# Mutations in a minibinder against a putative oxidoreductase

The target is a putative oxidoreductase from Alphaproteobacteria.

Target sequence: MQLDGKTALIAGASEGVGRETALLFAAAGSTVIAVSRSANALEKLAAETDGLIRSIPGDLTDGGFVDHLSKEAGDVDILVNSAGRTAHAPFLESDPDMWRDAWELNVNALLRLSQAVARGMVERRRGHIINISSVLARQVYPLTMVYAATKHATAAITRGMRIELAEYGVRVTEIAPGLLDTGLMAQAVHPEVVAAYAKRKGKRLAAKEVATAILYAASTDPGTAPELIALNPHNQI

Starting binder sequence: MAILDVKNFEMLIKLFEADLKEGFSGIIEIFLEDDGSYEVHIREYDEDFLRALRRFAKENGLNIAIKKN

This is the structural model for those sequences.
């Protein structure tokens, strides 16, 4: 899988799927613009490569930062929207501030960055937007209501982008992963969520498996890009 | 639809590369099994694609099943 001469912008690049995607894209010959709030994690990521990864730290929910980022990025061939956060809790004990924060990052920030980057793609009549959703874009489990709502919105938005941007030769792909081996303990979570996570049995997805599917999608010919790739642990239920 | 049993992650990468070489982006769903293998669901588009996929399966000792919708 080769991306020689491509420039990719990866939102949420400091950990998990976004981090592994940045490393795989650089190894495939892409210039990578790695974006997250963690300047330290981005510096570590850039140090693992021979100058193919550029780090741009900032808050994707800040419109001024998104405007700056789109100018600094220049011509972007591939946009990977991997930034997100959970808001898992029992509904009656959930925090409305966490609902707002999840919507701002998972939905609004994705829209704003995609709009800013897509203007250039449309003008050049080429590009690829890859949005990381979840199996929770089509399912809702106990404790997952707000996160699942944001991922349902992501799936609808991704379909809308695909419909509207197709006439300009801009491809749009959804990657919908199931339960990952990462992320849950990196965010403060309600005790019932921790207990439910601990009861889950079977093999979990590694971030590298998801990132490899993203690299596969990014490597397809312009006329043949997949619309959706779902990855699930088979015995999750 | 074609369903392919993929032994491990190294073989999954080979499948991705083989699919890219043939110019068909048919991979639509990947199930991770408890033993570290994968069940891969592939949309076949035409006879040339199905022939190439069967060749890949034979060359790598993989099982393939064809399901009609």
């Amino acid at each position: 899988m080769q991306l020689d001469g491509k420039t990719a912008l990866i939102a949420g690049a400091s950990e998990g799927v976004g981090r592994e995607t940045a490393l795989l894209f650089a190894a495939a010959g892409s210039t990578v613009i790695a974006v997250s709030r963690s300047a330290n994690a981005l510096e570590k990521l850039a140090a693992e490569t021979d100058g193919l990864i550029r780090s741009i730290p900032g808050d994707l929910t800040d419109g001024g930062f998104v405007d700056h980022l789109s100018k600094e990025a220049g011509d972007v061939d591939i946009l990977v929207n991997s930034a997100g956060r959970t808001a898992h809790a029992p509904f009656l004990e959930s925090d409305p501030d966490m609902w707002r924060d999840a919507w701002e990052l998972n939905v609004n920030a994705l829209l704003r960055l995609s709009q800013a980057v897509a203007r250039g793609m449309v003008e050049r009549r080429r590009g690829h937007i890859i949005n990381i959703s979840s199996v929770l874009a089509r399912q809702v489990y106990p404790l997952t209501m707000v996160y699942a709502a944001t991922k349902h919105a992501t799936a609808a938005i991704t379909r809308g982008m695909r419909i509207e941007l197709a006439e300009y030769g801009v491809r749009v792909t959804e990657i919908a992963p199931g339960l990952l081996d990462t992320g849950l303990m990196a965010q403060a979570v309600h005790p019932e969520v921790v207990a439910a996570y601990a009861k889950r049995k079977g093999k979990r997805l590694a971030a590298k498996e998801v990132a490899t599917a993203i690299l596969y999608a990014a490597s397809t010919d312009p006329g043949t890009a997949p619309e959706l790739i779902a990855l699930n642990p088979h015995n999750q239920i | 639809m074609a369903i392919l049993d993929v032994k491990n992650f190294e073989m999954l990468i080979k499948l991705f590369e083989a699919d890219l070489k043939e110019g068909f982006s048919g991979i639509i769903e990947i199930f991770l099994e408890d033993d570290g293998s994968y069940e891969v669901h592939i949309r076949e588009y035409d006879e040339d694609f199905l022939r190439a996929l069967r060749r890949f399966a034979k060359e790598n000792g993989l099982n393939i099943a064809i399901k009609k919708n």

All structures and binding outcomes here are computational predictions, not experimental measurements.

## F31K/E39R

Binder F31, in strand 2, lies against target N232 and H234, while E39, in strand 3, grazes H234. Versus the starting design, F31K/E39R is predicted to bind worse and is dropped. K31 only brushes N232, R39 finds no lasting partner, and binder D34 loses its hydrogen bond to the target K203 backbone. Losing the aromatic surface may matter, but the mutations cannot be separated.

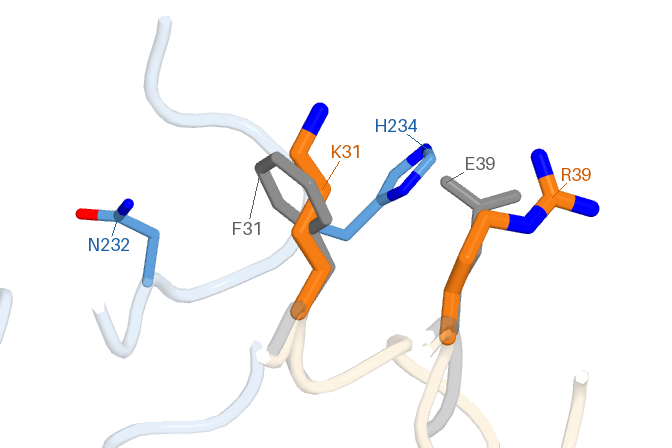
F31K/E39R near target N232 and H234, with old side chains in gray, new ones in orange and target residues in blue. The close-ups each come from a single predicted structure, whose polar contacts are dashed; a bond that most other predictions lack is treated as absent in the text.

## A18F

Binder A18, in helix 1, has no persistent target contact. Introducing A18F increases predicted affinity, and this variant becomes the working design. F18 makes no lasting contact either, but binder G26 and I28 gain backbone hydrogen bonds to target E227 and L228, and I27 trades target Y216 for L228. Binder F9 loses contact with target K208, and D19 its hydrogen bond to Y216. The effect appears indirect, perhaps a repacking that extends the strand pairing between the proteins.

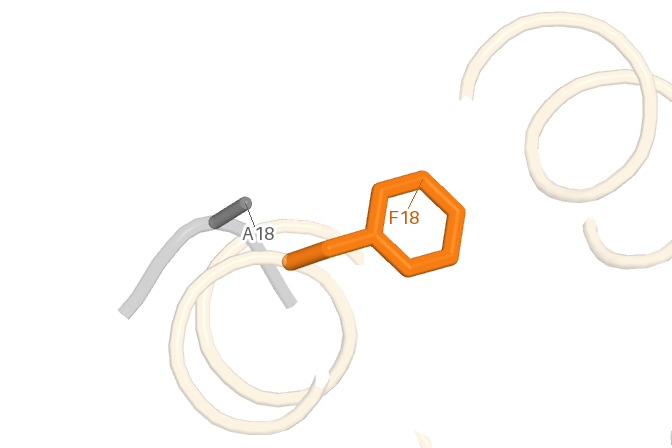
A18F, with no target residue close enough to be drawn.

## G23N

Binder G23 sits in a loop and skims target T224. The G23N variant is a weaker predicted binder than the working design and is set aside. N23 contacts target D221 and hydrogen-bonds to T224, and binder F9 regains target K208. These gains do not explain the outcome; the loop may need the backbone freedom of glycine.

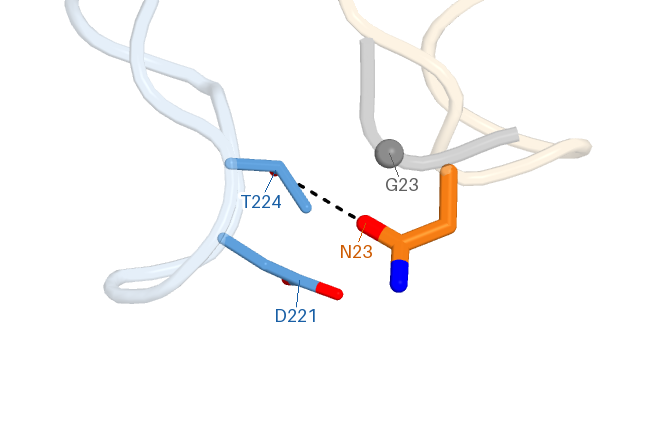
G23N beside target D221 and T224.

## A65S/K67L

Binder A65 and K67 lie in strand 4, with no regular target contact. Predicted binding of A65S/K67L is on par with that of the working design, which is retained. Neither new side chain engages the target, consistent with positions outside the interface.

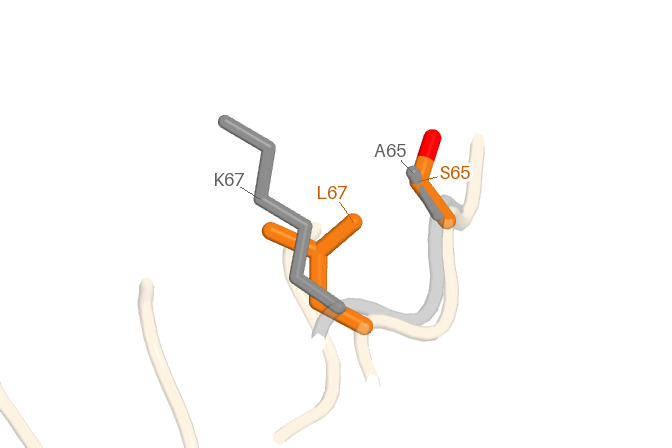
A65S/K67L, with no target residue within drawing range.

## E44K

Binder E44, in a loop, places its negative charge near that of target E227. When introduced, E44K improves predicted binding and is carried forward. K44 forms a salt bridge with E227, so turning repulsion into attraction is the likely cause. Binder I27 also gains contact with E227 and I30 a hydrogen bond to target N232, while F31 and E33 loosen from target H234.

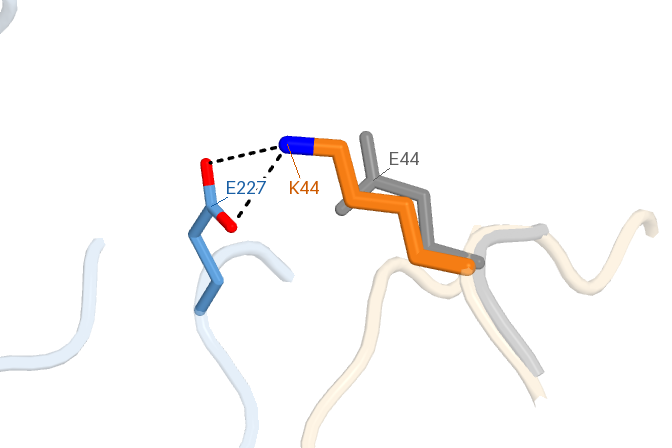
E44K beside target E227.

## I28T

Binder I28, in strand 2, rests against target Y216 and I229 and makes backbone hydrogen bonds with L228 and A230. Versus the working design, I28T is predicted to bind far worse and is rejected. Of these contacts, T28 keeps only the bond to A230. Binder G26 and I27 also lose their hold on target E227 and L228, despite helix 1 gaining contacts with target M1 and Y216. Threonine is smaller and more polar, and probably cannot supply the hydrophobic packing that secures this end of the strand.

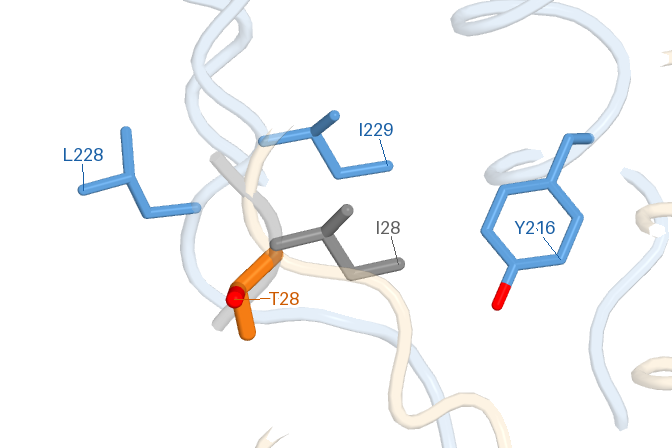
I28T among target Y216, L228 and I229.

## D19N/S25T

Binder D19, in helix 1, lies against target Y216, and loop residue S25 lightly touches target G223 through E227. Introducing D19N/S25T raises predicted affinity, and both mutations join the working design. N19 keeps the Y216 contact, while T25 settles against T224 and forms a backbone hydrogen bond with E227. The branched threonine may steady the loop, although removing the charge at position 19 could also contribute.

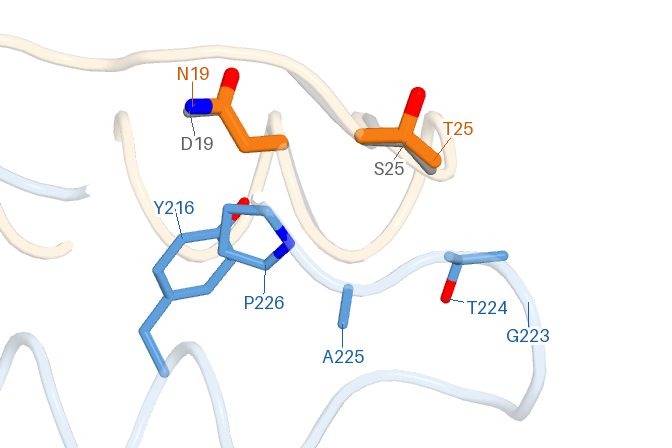
D19N/S25T with target Y216, G223, T224, A225 and P226.

## L20A

Binder L20, in helix 1, contacts target Y216, S219 and T220. The L20A variant is about equal to the working design in predicted binding, and leucine stays. A20 reaches only Y216, which suggests that the S219 and T220 contacts add little.

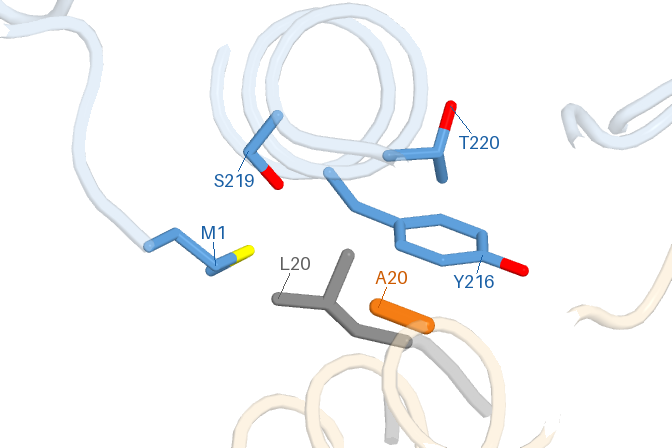
L20A with target M1, Y216, S219 and T220.

## E29Q

Binder E29, in strand 2, lies against target A230. Predicted binding of E29Q roughly matches that of the working design, so it is not adopted. Q29 only skims A230 and N232, and binder E33 regains contact with target H234. With no salt bridge to lose, the charge here seems dispensable.

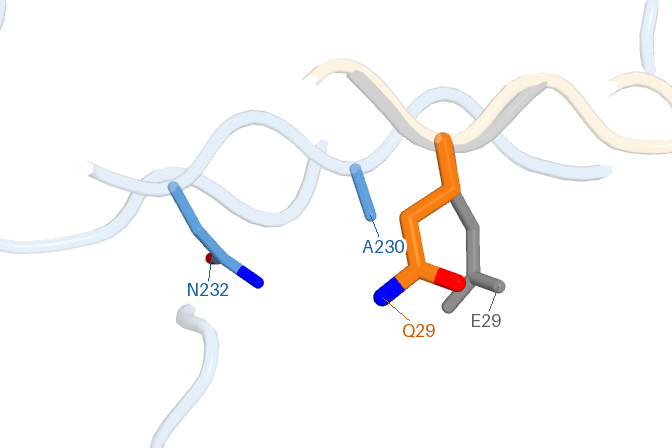
E29Q near target A230 and N232.

## L20W/E33K

Binder L20 contacts target Y216, S219 and T220, while E33, in strand 2, grazes target K203 and H234. Together, L20W/E33K impairs predicted binding and is discarded. W20 touches Y216 and T220 and hydrogen-bonds to the S219 backbone, whereas K33 just reaches K203. Tryptophan may be too bulky, or lysine unwelcome near a target lysine, but the contacts do not settle which.

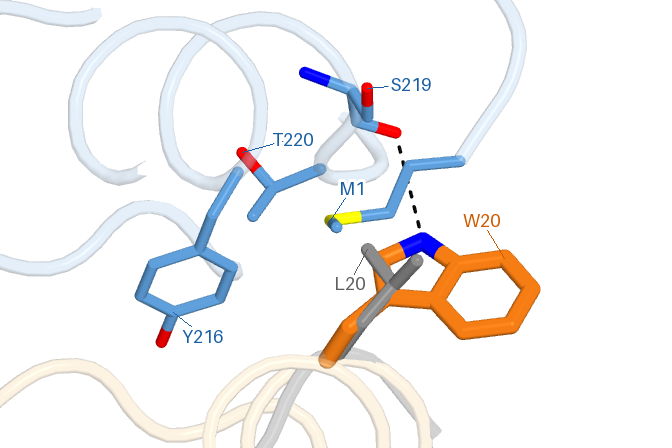
L20W with target M1, Y216, S219 and T220.

## F9K/I30N

Binder F9, in helix 1, covers target E209 and T212. I30, in strand 2, rests on target L231 and pairs its backbone with A230 and N232. Versus the working design, F9K/I30N is predicted to bind much worse and is dropped. K9 merely brushes target K208, and N30 keeps the backbone bonds but loses L231. Binder Y38 and L32 release target E209 and R204, respectively, and K44 nears the like-charged target R159. Lost hydrophobic packing is the likely cause, though each mutation's share is unknown.

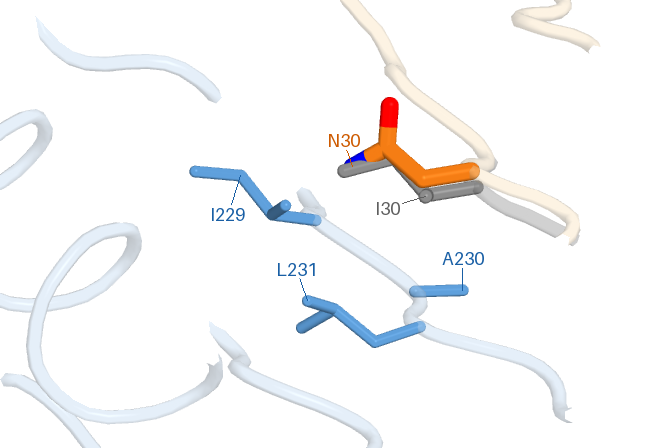
I30N beside target I229, A230 and L231.

## N19F/F24Q

Binder N19 contacts target Y216, and loop residue F24 lightly touches Y216 and T224 through P226. Introducing N19F/F24Q lowers predicted affinity, so the working design stands. Both positions keep their partners, but binder I27 and K44 lose target E227, while F16 and E17 gain target M1. A shift that breaks the salt bridge could explain the decline, and either mutation might cause it.

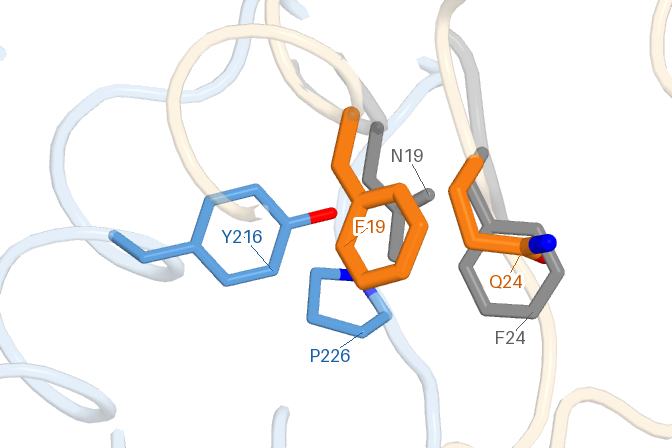
N19F/F24Q near target Y216 and P226.

## I27V

Binder I27, in strand 2, lies against target E227 and L228. The I27V variant is much like the working design in predicted binding and is not kept. V27 retains L228 but not E227, so a smaller branched hydrophobic residue apparently suffices.

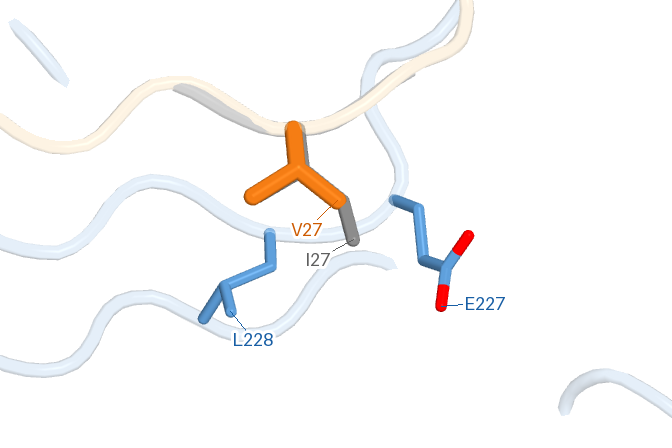
I27V beside target E227 and L228.

## F16S

Binder F16, in helix 1, spans target T212, A213 and Y216. Predicted binding of F16S is far weaker than that of the working design, and phenylalanine stays. S16 reaches only Y216. A small polar side chain probably leaves this patch of target helix poorly covered.

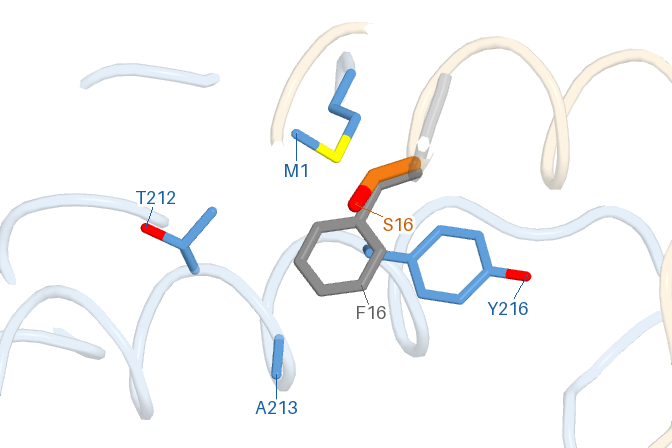
F16S with target M1, T212, A213 and Y216.

## F16W

Here tryptophan replaces binder F16 against target T212, A213 and Y216. F16W has little effect on predicted binding and is not adopted. W16 keeps A213 and Y216, gives up T212 and adds target M1 and I229, while binder I28 loses Y216 and I229. The larger ring seems to take over space from its neighbor without net gain. With F16S, this points to a need for aromatic bulk.

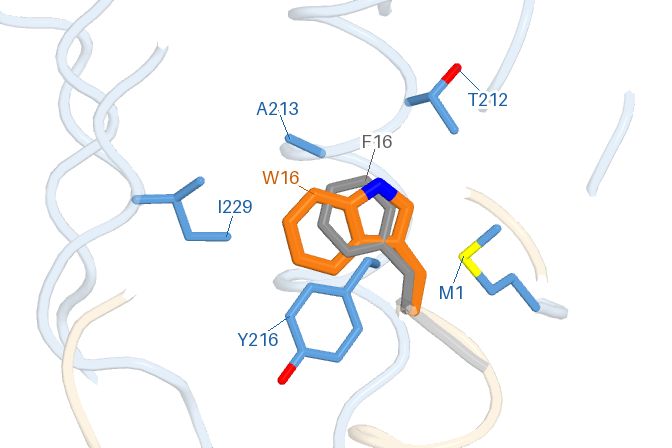
F16W with target M1, T212, A213, Y216 and I229.

## G26D

Binder G26, in the loop before strand 2, makes a backbone hydrogen bond with target E227. Versus the working design, G26D is predicted to bind far worse and is rejected. D26 keeps that bond but brings a negative charge near E227, and binder T25, I27 and K44 all lose their E227 contacts. Binder E17 and E33 gain target M1 and H234. Repulsion probably contributes, and a side chain may itself distort the loop.

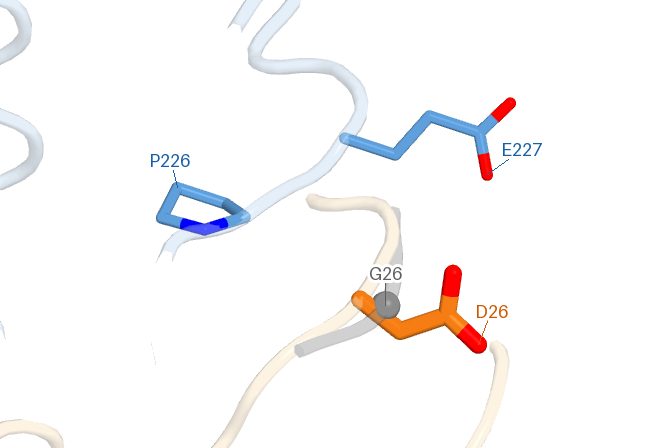
G26D beside target P226 and E227.

## F9H/G26L

Binder F9 covers target E209 and T212, and G26 pairs with the target E227 backbone. Introducing F9H/G26L sharply decreases predicted affinity, and neither mutation is kept. H9 preserves both contacts and adds a hydrogen bond to T212. L26 keeps its backbone bond, but binder T25 loses T224 and its backbone bond to E227, instead touching E227 and bonding to target G223. Binder I27 also loses E227. The resemblance to G26D suggests that position 26 tolerates side chains poorly, even uncharged ones, although F9H may contribute.

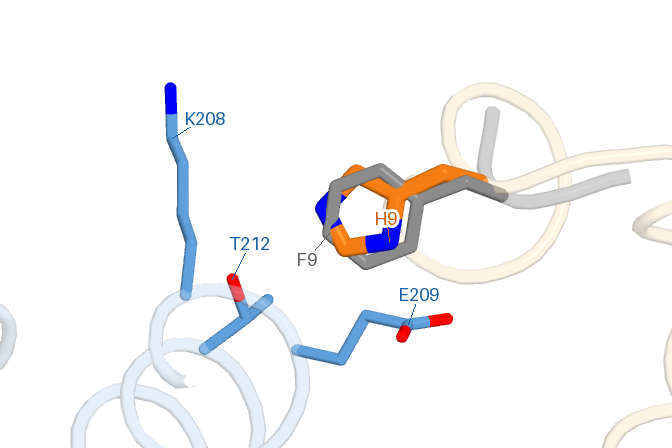
F9H near target K208, E209 and T212.

## F16S/L32H

Binder F16 spans target T212, A213 and Y216. L32, in strand 2, nestles against target K203, R204 and L205 and pairs its backbone with N232 and H234. The F16S/L32H variant is a far weaker predicted binder than the working design and is discarded. The complex cannot be modelled reliably, so no new contacts are assigned. Since F16S alone causes a large predicted loss, the effect of L32H is uncertain.

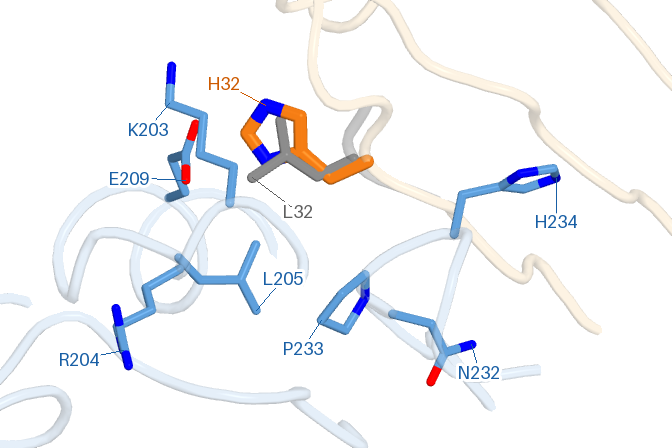
L32H with target K203, R204, L205, E209, N232, P233 and H234.

## Final design

The best design carries A18F/D19N/S25T/E44K. It is predicted to bind far better than the starting design, with a confidently modelled interface.

Final binder sequence: MAILDVKNFEMLIKLFEFNLKEGFTGIIEIFLEDDGSYEVHIRKYDEDFLRALRRFAKENGLNIAIKKN

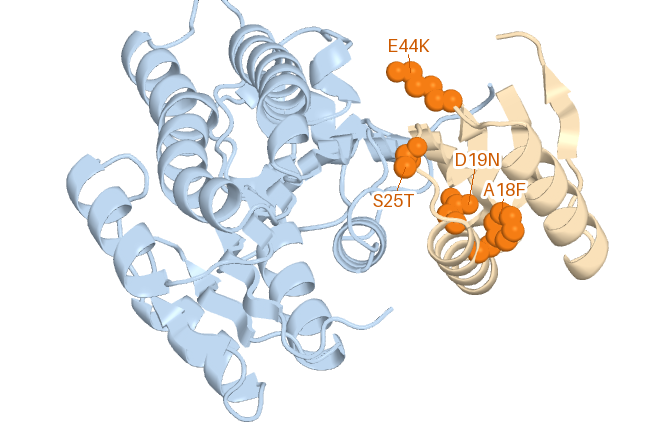
The final complex, with the target in pale blue, the binder in pale orange and side chains that differ from the start as orange spheres.

## What the predictions favor

The predictions favor a binder that pairs its backbone, from T25 through L32, with target E227 through H234, and lays a helix against target E209 through T220. The clearest needs are a large aromatic residue at binder position 16 and a hydrophobic one such as isoleucine at 28. Binder F9, I30, F31 and L32 also pack into the interface, and keeping them nonpolar looks prudent, although each is changed only alongside another mutation.

Near target E227, the predictions favor lysine at binder position 44 and glycine at 26. They also favor the N19/T25 pair, and F18, which seems to act indirectly. Alanine at 20, valine at 27, glutamine at 29 and the S65/L67 pair are tolerated.

Changes to avoid are small polar residues at binder positions 16 and 28, acidic residues near target E227, and replacement of the loop glycines at 23 and 26, even when a new side chain adds contacts.